The binder, an antibody Fv, covered a surface of strands and loops on a clostridial DUF2577 domain-containing protein, where nonpolar side chains lay among acidic, basic and amide groups. All structures and binding effects described here were inferred by computation, not observed.

Target sequence: MKDPYVEFINLMKDRGADKNPPSIQIGQMVSANILKIGELQLTSDDFYVADYLKENYKRNLEVDGSTREYITKDGLKAGDTVAVLATEDRQTFIVLCKVDKP

Starting Fv: VH: QVQLVQSGAEVKKPGASVKVSCKASGYSLSGANTHWVRQAPGQGLEWMGETYPLDDEATYNEKFKGKATMTRDTSTSTAYMELSSLRSEDTAVYYCTISIPGHWPPQYWGQGTLVTVSS VL: DIVMTQTPLSLSVTPGQPASISCRSSQSLLNKFGTVKLEWYLQKPGQSPKLLIYKVSNRASGVPDRFSGSGSGTGFTLKISRVEAEDVGVYYCFQSLGLLRTFGGGTKLEIK

This is the structural model for those sequences.
């Protein structure tokens, strides 16, 4: 007969492993529309990019009491290293930010 | 040219295990989802589960949890599916198939492996 | 689990005539990003399945234009404008919403 406490602990372990979310991956942009993570190559149908990483992203900032529109001129380009996260269904990827080695 | 070549047919007794292999060429398993699909004699296709390109995680159809174990060895470009505690109702053709990004539905299929479980 | 129901279970078609195969899902197949991942496969006698249509209406490479897919939500249709002898086999719909995948029960196409 199994100890109820041990059964509970084993259930938590099984549930945790079965439900682990995808981890952050490091990828490299092959172009603005092609993302590579190791051997995995993704096209624009396979991933989304955080809006602030896009060329001509607009945002309003308050500076000295005034709201001003700023436009980001740099987009993702070939050679950029990025942090990437898969969605919960593991079928779509989201590019979160550019990263650099220290 | 992407090809999947599966191991040969197996005849097993009830209670035994079987491990089916699926060797990929022309494409890396580190870049693809590998799926396993069952087809019992005279029956339709049944999705069993898949492994992912970026890690060794697997997702199983609930029907096959505890029954099937899906693994891979990316260094030999080979996927594996193991069935434990075989019963006669496990007699079927087992396919491996991969889905490649940009075309994420399974599109390259192995030739199938017949597993026969008989007394 | 999402249940995929195909109709008819079988059909016999005179060569050159159209054929239509339906697939219905137990829930909407529209994902959070506005994509419907519904595929069609053909398994010819003695062969492995072959992808015909992906994402409802897109023909896979090498698939003749007499094959077309349509539908939305829970109802999907595969049409063959003019059936040829090489089209004989079993057609399956396939869904990829979330982590789990499901095939339909299959529709056998025969030549009359």
């Amino acid at each position: 007969m199994k100890d109820p406490y041990v059964e509970f602990i084993n259930l938590m372990k099984d549930r945790g492993a079965d439900k682990n979310p995808p981890s952050i991956q490091i990828g490299q942009m092959v172009s603005a529309n092609i993302l590579k993570i190791g051997e995995l190559q993704l096209t624009s149908d396979d991933f989304y990019v955080a809006d602030y990483l896009k060329e001509n992203y607009k945002r309003n900032l308050e500076v000295d009491g005034s709201t001003r529109e700023y436009i980001t001129k740099d987009g993702l380009k070939a050679g950029d290293t990025v942090a990437v996260l898969a969605t919960e269904d593991r079928q779509t990827f989201i590019v979160l930010c550019k990263v650099d080695k220290p | 040219q992407v090809q999947l070549v599966q191991s040969g047919a197996e005849v097993k007794k009830p209670g035994a295990s079987v491990k089916v292999s699926c060797k990929a060429s022309g494409y890396s398993l580190s870049g693809a989802n590998t799926h396993w699909v069952r087809q019992a004699p005279g029956q339709g296709l049944e999705w069993m589960g898949e492994t992912y390109p970026l890690d060794d995680e697997a997702t199983y159809n609930e029907k096959f949890k505890g029954k099937a174990t899906m693994t891979r060895d990316t260094s030999t470009s080979t996927a594996y599916m193991e069935l434990s505690s075989l019963r006669s109702e496990d007699t079927a053709v087992y396919y491996c198939t991969i889905s490649i990004p940009g075309h994420w539905p399974p599109q390259y299929w192995g030739q199938g492996t017949l597993v026969t479980v008989s007394s | 689990d999402i249940v995929m129901t195909q109709t008819p279970l079988s059909l016999s078609v005179t060569p050159g005539q159209p054929a239509s195969i339906s697939c219905r899902s137990s829930q909407s197949l529209l994902n959070k990003f506005g994509t419907v991942k519904l595929e069609w496969y053909l398994q010819k006698p003695g062969q492995s399945p072959k992808l015909l249509i992906y994402k409802v209406s897109n023909r896979a490479s090498g698939v003749p234009d007499r094959f077309s897919g349509s539908g939305s939500g829970t109802g999907f249709t595969l049409k063959i404008s003019r059936v040829e002898a090489e089209d004989v086999g079993v057609y399956y719909c396939f869904q990829s919403l979330g982590l789990l995948r499901t095939f339909g029960g299959g529709t056998k196409l025969e030549i009359k």

Binder residues carry the prefix H: (heavy chain) or L: (light chain), and unprefixed residues belong to the target. Numbering is sequential along each chain.

The target's strands supplied Ile37, Leu40, Leu42, Tyr48 and Phe93, and its loops supplied Glu39, Asp46, Arg90 and Gln91. Initially, H:Leu54 lay against the strands, H:Asp55 formed a salt bridge with Arg90, and the light chain hydrogen-bonded to Gln91.

## Design 1

H:p.Ser30Gly removed a CDR-H1 side chain that rested against Glu39. Its predicted effect was stronger binding than that of the starting Fv, and the design became the running best. The glycine only grazed Glu39 and Leu40, so the benefit may have come from backbone freedom rather than direct contact.

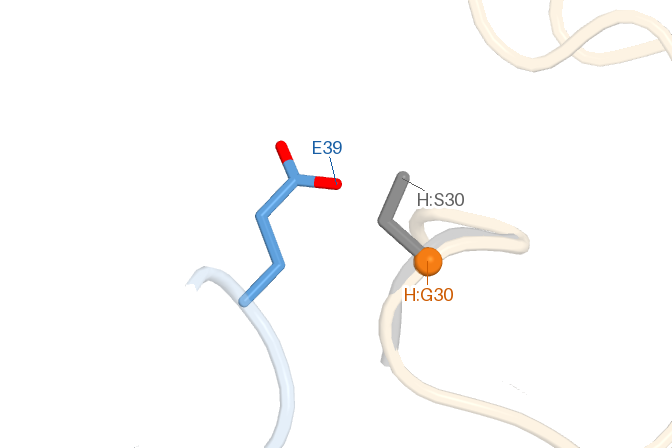
H:p.Ser30Gly beside Glu39, with the old side chain gray, the new residue orange and the target blue. The close-ups each come from a single predicted structure, whose polar contacts are dashed; the description keeps to bonds found in a majority of the models.

## Design 2

H:p.Pro53His replaced a CDR-H2 proline lying against Leu40, and L:p.Arg101Ser a CDR-L3 arginine that brushed Gln91. In predicted binding, this variant greatly underperformed the running best and was dropped. It could not be placed reliably on the target, leaving the cause unresolved.

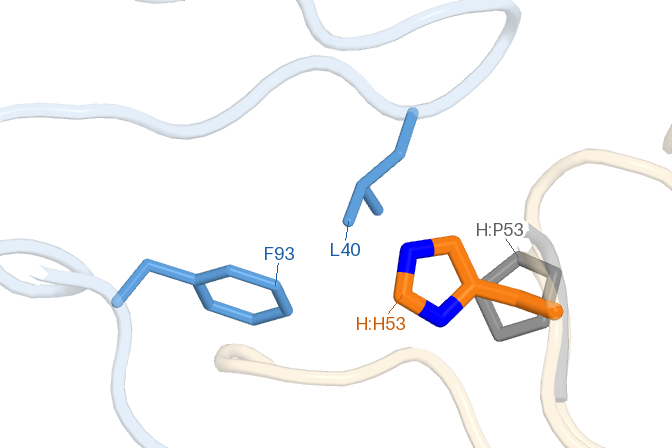
H:p.Pro53His with Leu40 and Phe93.

## Design 3

H:p.Gly102Leu altered a CDR-H3 glycine that skimmed Asp45 and Asp46, and L:p.Ser96Ile a CDR-L3 serine whose backbone hydrogen-bonded to Gln91. After these replacements, the binder showed a large computed loss in affinity, and the running best stood. No dependable pose emerged. Added bulk may have crowded either loop.

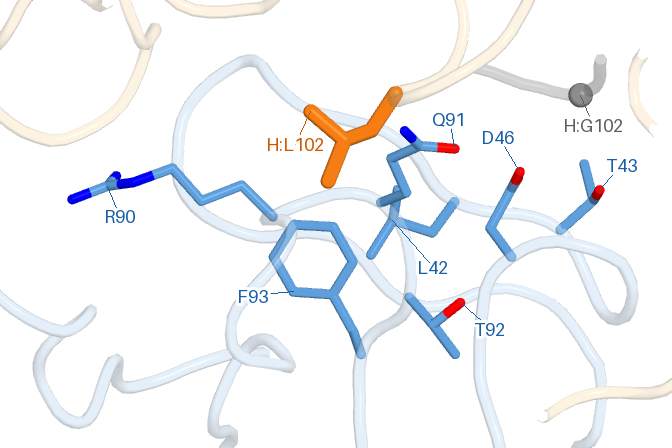
H:p.Gly102Leu laid onto the earlier design's pose, with target residues including Asp46 and Gln91.

## Design 4

H:p.Gly30Ser and H:p.Gly31Tyr replaced adjacent CDR-H1 glycines, both in marginal contact with Glu39 and Leu40. The expected effect was much weaker binding, and neither was kept. The pose was too uncertain to assign contacts, although the loop may have needed the flexibility of glycine.

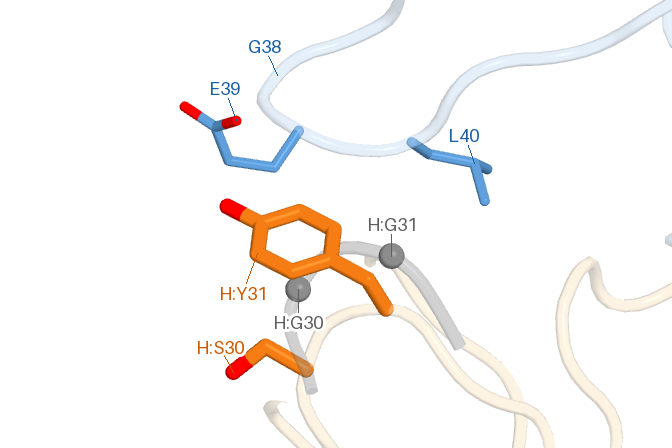
H:p.Gly30Ser and H:p.Gly31Tyr with Gly38, Glu39 and Leu40.

## Design 5

H:p.Pro53Ala removed the CDR-H2 ring that lay against Leu40. The variant's modelled binding roughly paralleled the running best, which was retained. Alanine made no lasting contact, and the interactions of H:Ser28 with Glu39 and L:Gly98 with Gln91 lapsed. New packing of H:Leu54 against Arg90 and L:Leu99 against Glu88 may have compensated.

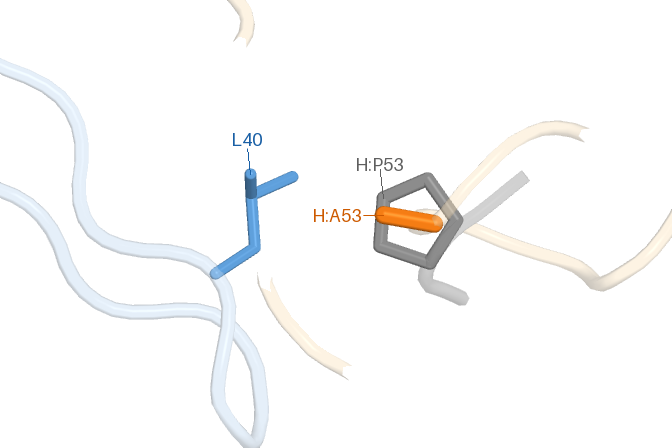
H:p.Pro53Ala with Leu40.

## Design 6

H:p.Pro53Ala, again beside Leu40, was combined with H:p.Ile100Arg, at a CDR-H3 position without persistent target contact. Afterwards, the binder showed a predicted gain in affinity over the running best, and both replacements were carried forward.

H:Ala53 now met Leu40, while H:Arg100 only brushed Thr43. H:His103 packed against Gln91 and hydrogen-bonded to its backbone. Arg90 gained H:Leu54 as a partner but lost H:Glu57, and H:Ser28 ceased packing against Glu39. Since alanine alone had been neutral, the arginine probably mattered, by itself or in combination, perhaps by complementing the target's acidic groups.

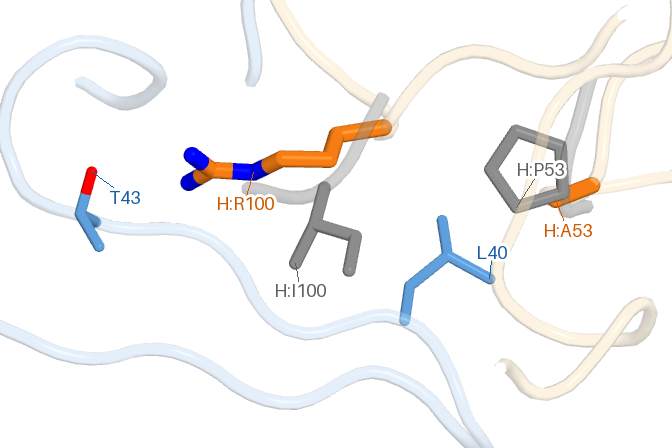
H:p.Pro53Ala and H:p.Ile100Arg with Leu40 and Thr43.

## Design 7

H:p.Pro105Leu in CDR-H3 and L:p.Lys32Glu in CDR-L1 changed residues that did not consistently reach the target. The computed effect was stronger binding, and this design became the running best.

Neither new residue engaged the target steadily, but the pose moved. H:Trp104 gained packing against Leu42 and a hydrogen bond to the Gln91 backbone, and the H:Gly102 backbone bonded to Asp46. H:His103 gave up its hold on Asp46 and Gln91. Removing proline may have let CDR-H3 resettle, although the two replacements were never separated.

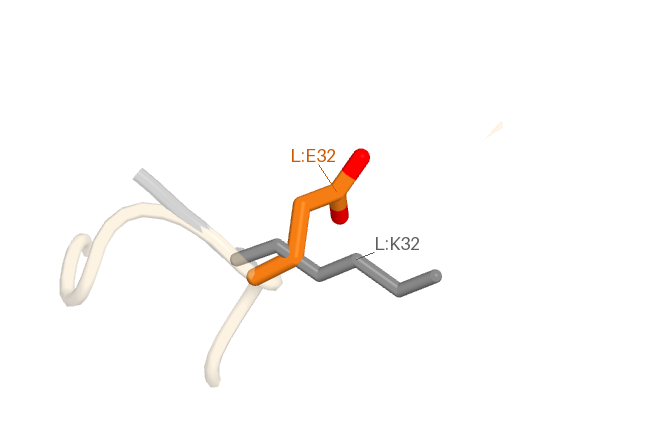
L:p.Lys32Glu, with no target residue close enough to draw.

## Design 8

H:p.Ala53Pro restored proline where alanine touched Leu40, and L:p.Leu38Arg changed a CDR-L1 leucine with no stable target contact. The variant underperformed the running best in predicted binding and was discarded. Proline still met Leu40, and arginine did not engage the target. L:Lys37 gained a hydrogen bond to Gln91, but H:Leu54 lost Arg90 and H:Trp104 lost Leu42, suggesting an indirect disturbance of packing.

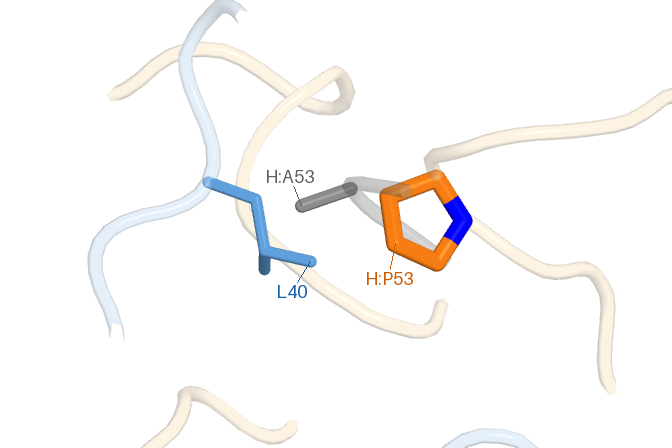
H:p.Ala53Pro with Leu40.

## Design 9

H:p.Glu50Asp shortened a CDR-H2 residue that grazed Gln91, and H:p.Pro101Glu replaced a CDR-H3 proline seated on Leu40 and Leu42. After both, the binder showed a large modelled loss in affinity, leaving the running best unchanged.

Aspartate made no regular contact, and the new glutamate lay against Gln41 in a shifted pose. H:Glu57 gained a salt bridge with Arg90, but H:Ala53 lost Leu40 and H:Leu54 lost Arg90. A carboxylate probably suited the leucine patch poorly, though its effect was not isolated.

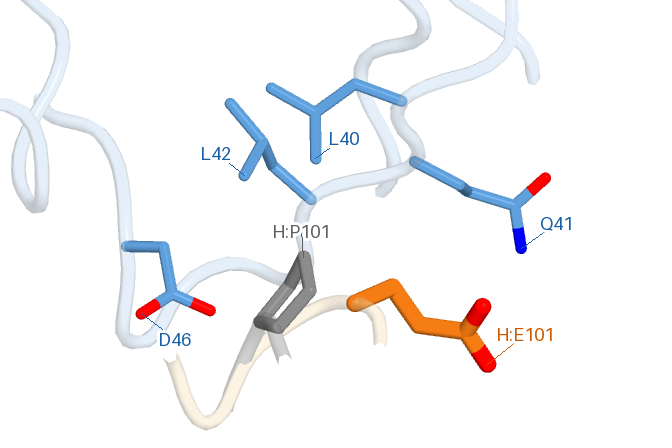
H:p.Pro101Glu with Leu40, Gln41, Leu42 and Asp46.

## Design 10

H:p.Leu54His replaced the CDR-H2 leucine nestled among Gln25, Ile37, Leu40, Arg90 and Phe93, and L:p.Phe33Gln the CDR-L1 ring against Tyr48 and Thr92. The predicted effect was weaker binding, and the pair was not retained. Histidine reached Ala86 but relinquished Gln25 and Leu40, while glutamine only skimmed the ring's former partners. Greater polarity at either site plausibly cost hydrophobic packing.

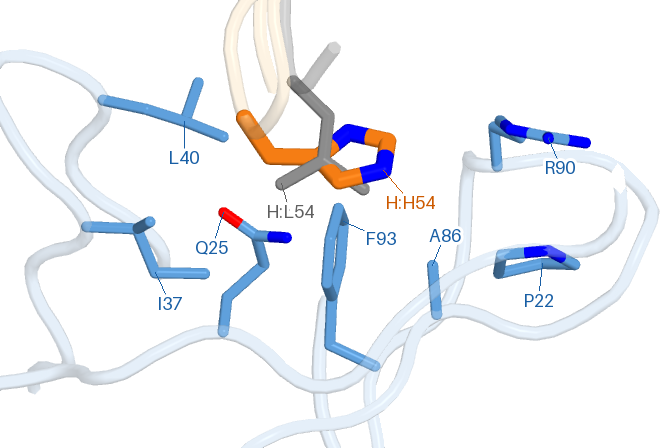
H:p.Leu54His amid target residues including Ile37, Leu40, Arg90 and Phe93.

## Design 11

H:p.Gly31Tyr alone enlarged a CDR-H1 residue that lightly touched Glu39 and Leu40. This variant's computed binding underperformed the running best, which stayed in place. Tyrosine packed against Glu39 and L:Phe33 reached Thr87, but H:Ser28 lost a hydrogen bond to Glu39, H:Ala53 lost Leu40, and H:Trp104 lost Leu42. The ring seemingly unseated its neighbors.

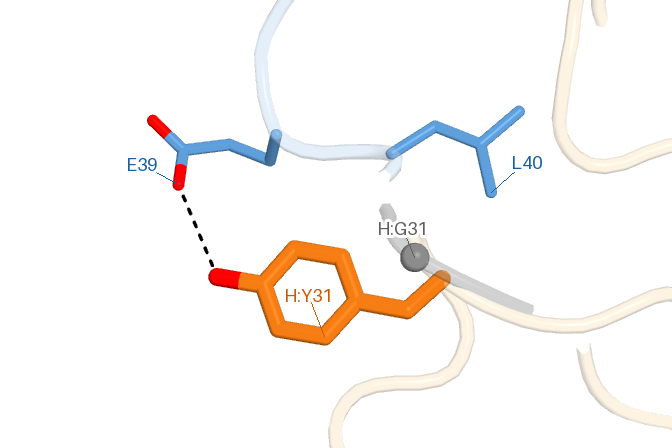
H:p.Gly31Tyr with Glu39 and Leu40.

## Design 12

H:p.Pro101Leu changed the proline on Leu40 and Leu42, and L:p.Arg101Asn the arginine that brushed Gln91. After these replacements, the binder showed a large predicted loss in affinity, and both were dropped.

Leucine merely grazed Gln41, and asparagine had no lasting partner. The H:Gly102 bond to Asp46 disappeared, although the light chain gained hydrogen bonds to Gln91. Hydrophobicity alone may not have substituted for proline's shape, but the light-chain replacement could also have contributed.

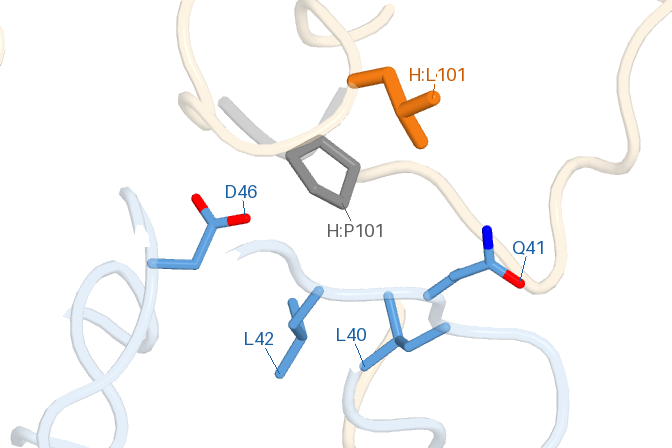
H:p.Pro101Leu with Leu40, Gln41, Leu42 and Asp46.

## Design 13

L:p.Asn31Asp introduced a charge at a CDR-L1 position lacking sustained target contact. Binding was expected to be neither appreciably stronger nor weaker, and the running best was kept. Aspartate likewise found no partner, which probably explained the tolerance.

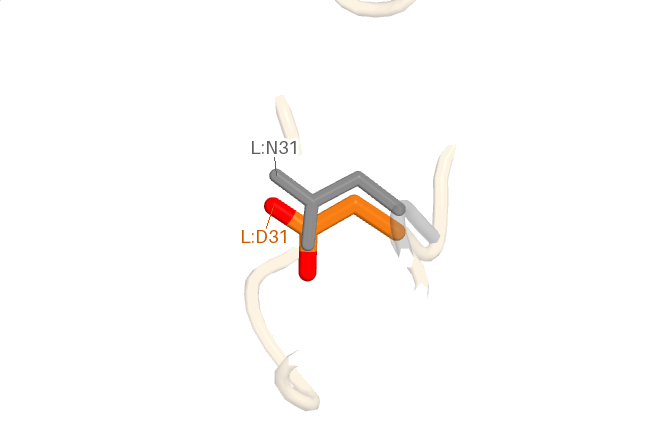
L:p.Asn31Asp, with the old binder laid onto the new pose and no target residue near enough to draw.

## Design 14

H:p.Trp104Tyr replaced the CDR-H3 tryptophan that lay against Leu42, Gln91 and Phe93 and hydrogen-bonded to Asp46 and the Gln91 backbone. In modelled binding, the variant fell far below the running best and was discarded.

Tyrosine preserved only the packing against Gln91, the pose moved, and H:Pro101 lost Leu42. The smaller ring apparently could not span the same nonpolar and polar partners, and new light-chain contacts with Thr87 and Gln91 did not compensate.

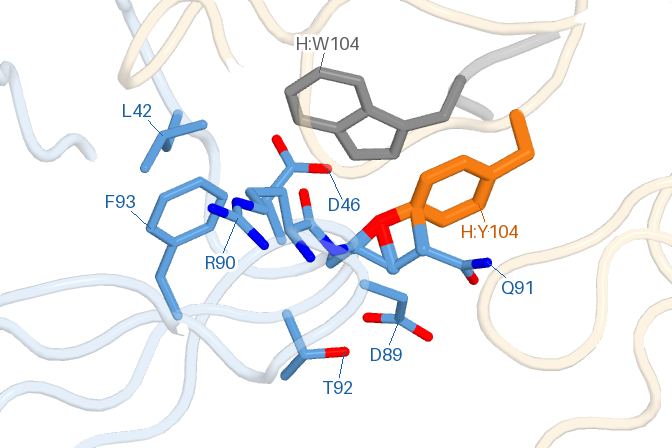
H:p.Trp104Tyr amid target residues including Leu42, Asp46, Gln91 and Phe93.

## Design 15

H:p.Gly30Ser and H:p.Ala53Pro restored starting residues where glycine skimmed Glu39 and Leu40 and alanine rested on Leu40. The predicted effect was much weaker binding, and neither was adopted. Serine met Glu39, proline met Leu40 and L:Phe33 reached Thr87, yet H:Leu54 lost Arg90 and H:Trp104 lost Leu42. The smaller, less constrained residues may have allowed those larger side chains to seat fully.

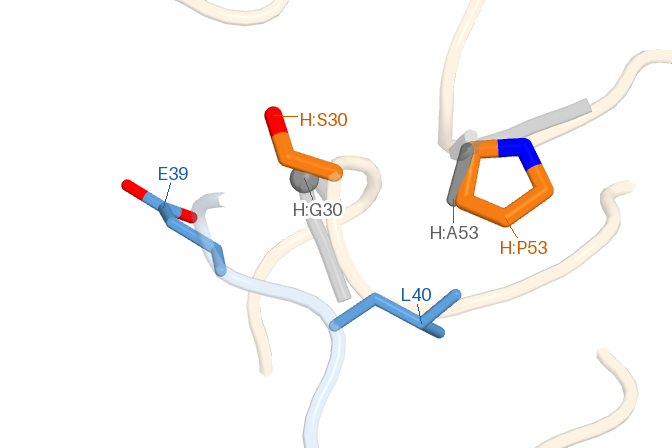
H:p.Gly30Ser and H:p.Ala53Pro with Glu39 and Leu40.

## Final design and target preferences

Design 7 was the overall best, with a confidently modelled interface and far stronger predicted binding than the starting Fv. It carried H:p.Ser30Gly, H:p.Pro53Ala, H:p.Ile100Arg, H:p.Pro105Leu and L:p.Lys32Glu.

Final Fv: VH: QVQLVQSGAEVKKPGASVKVSCKASGYSLGGANTHWVRQAPGQGLEWMGETYALDDEATYNEKFKGKATMTRDTSTSTAYMELSSLRSEDTAVYYCTISRPGHWLPQYWGQGTLVTVSS VL: DIVMTQTPLSLSVTPGQPASISCRSSQSLLNEFGTVKLEWYLQKPGQSPKLLIYKVSNRASGVPDRFSGSGSGTGFTLKISRVEAEDVGVYYCFQSLGLLRTFGGGTKLEIK

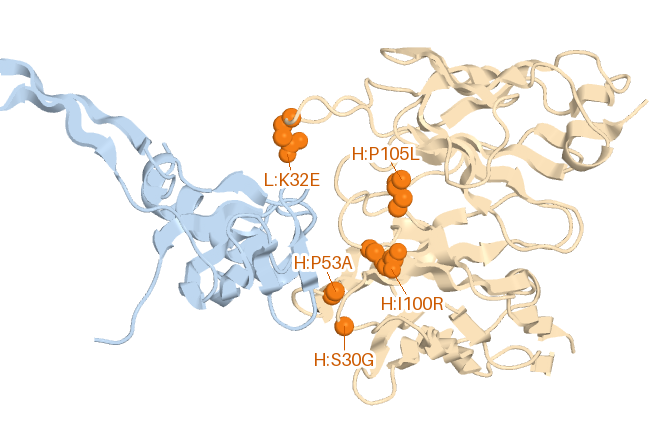
The final complex, with the target pale blue, the binder pale orange and side chains differing from the start as orange spheres.

The predictions favored nonpolar coverage of the target's strands: aliphatic H:Leu54 against Ile37, Leu40 and Phe93, compact H:Pro101 on Leu40 and Leu42, and aromatic L:Phe33 on Tyr48. The clearest preference, isolated by a single replacement, was for H:Trp104, which combined packing on Leu42 and Phe93 with hydrogen bonds to Asp46 and Gln91. Around this core, H:Tyr52 and acidic H:Asp55 held Arg90, and L:Leu99 covered Glu88 and Asp89. Hydrogen bonds joined H:Ser28 to Glu39, H:Glu57 to Asn20, and the H:Gly102 backbone to Asp46.

Beside Glu39 and Leu40, the predictions favored small residues, namely H:Gly30, H:Gly31 and, in the final context, H:Ala53. They disfavored tyrosine in place of H:Gly31 or H:Trp104. On the weaker evidence of paired replacements, they also argued against enlarging H:Gly102, exchanging H:Pro101, or making H:Leu54 and L:Phe33 polar.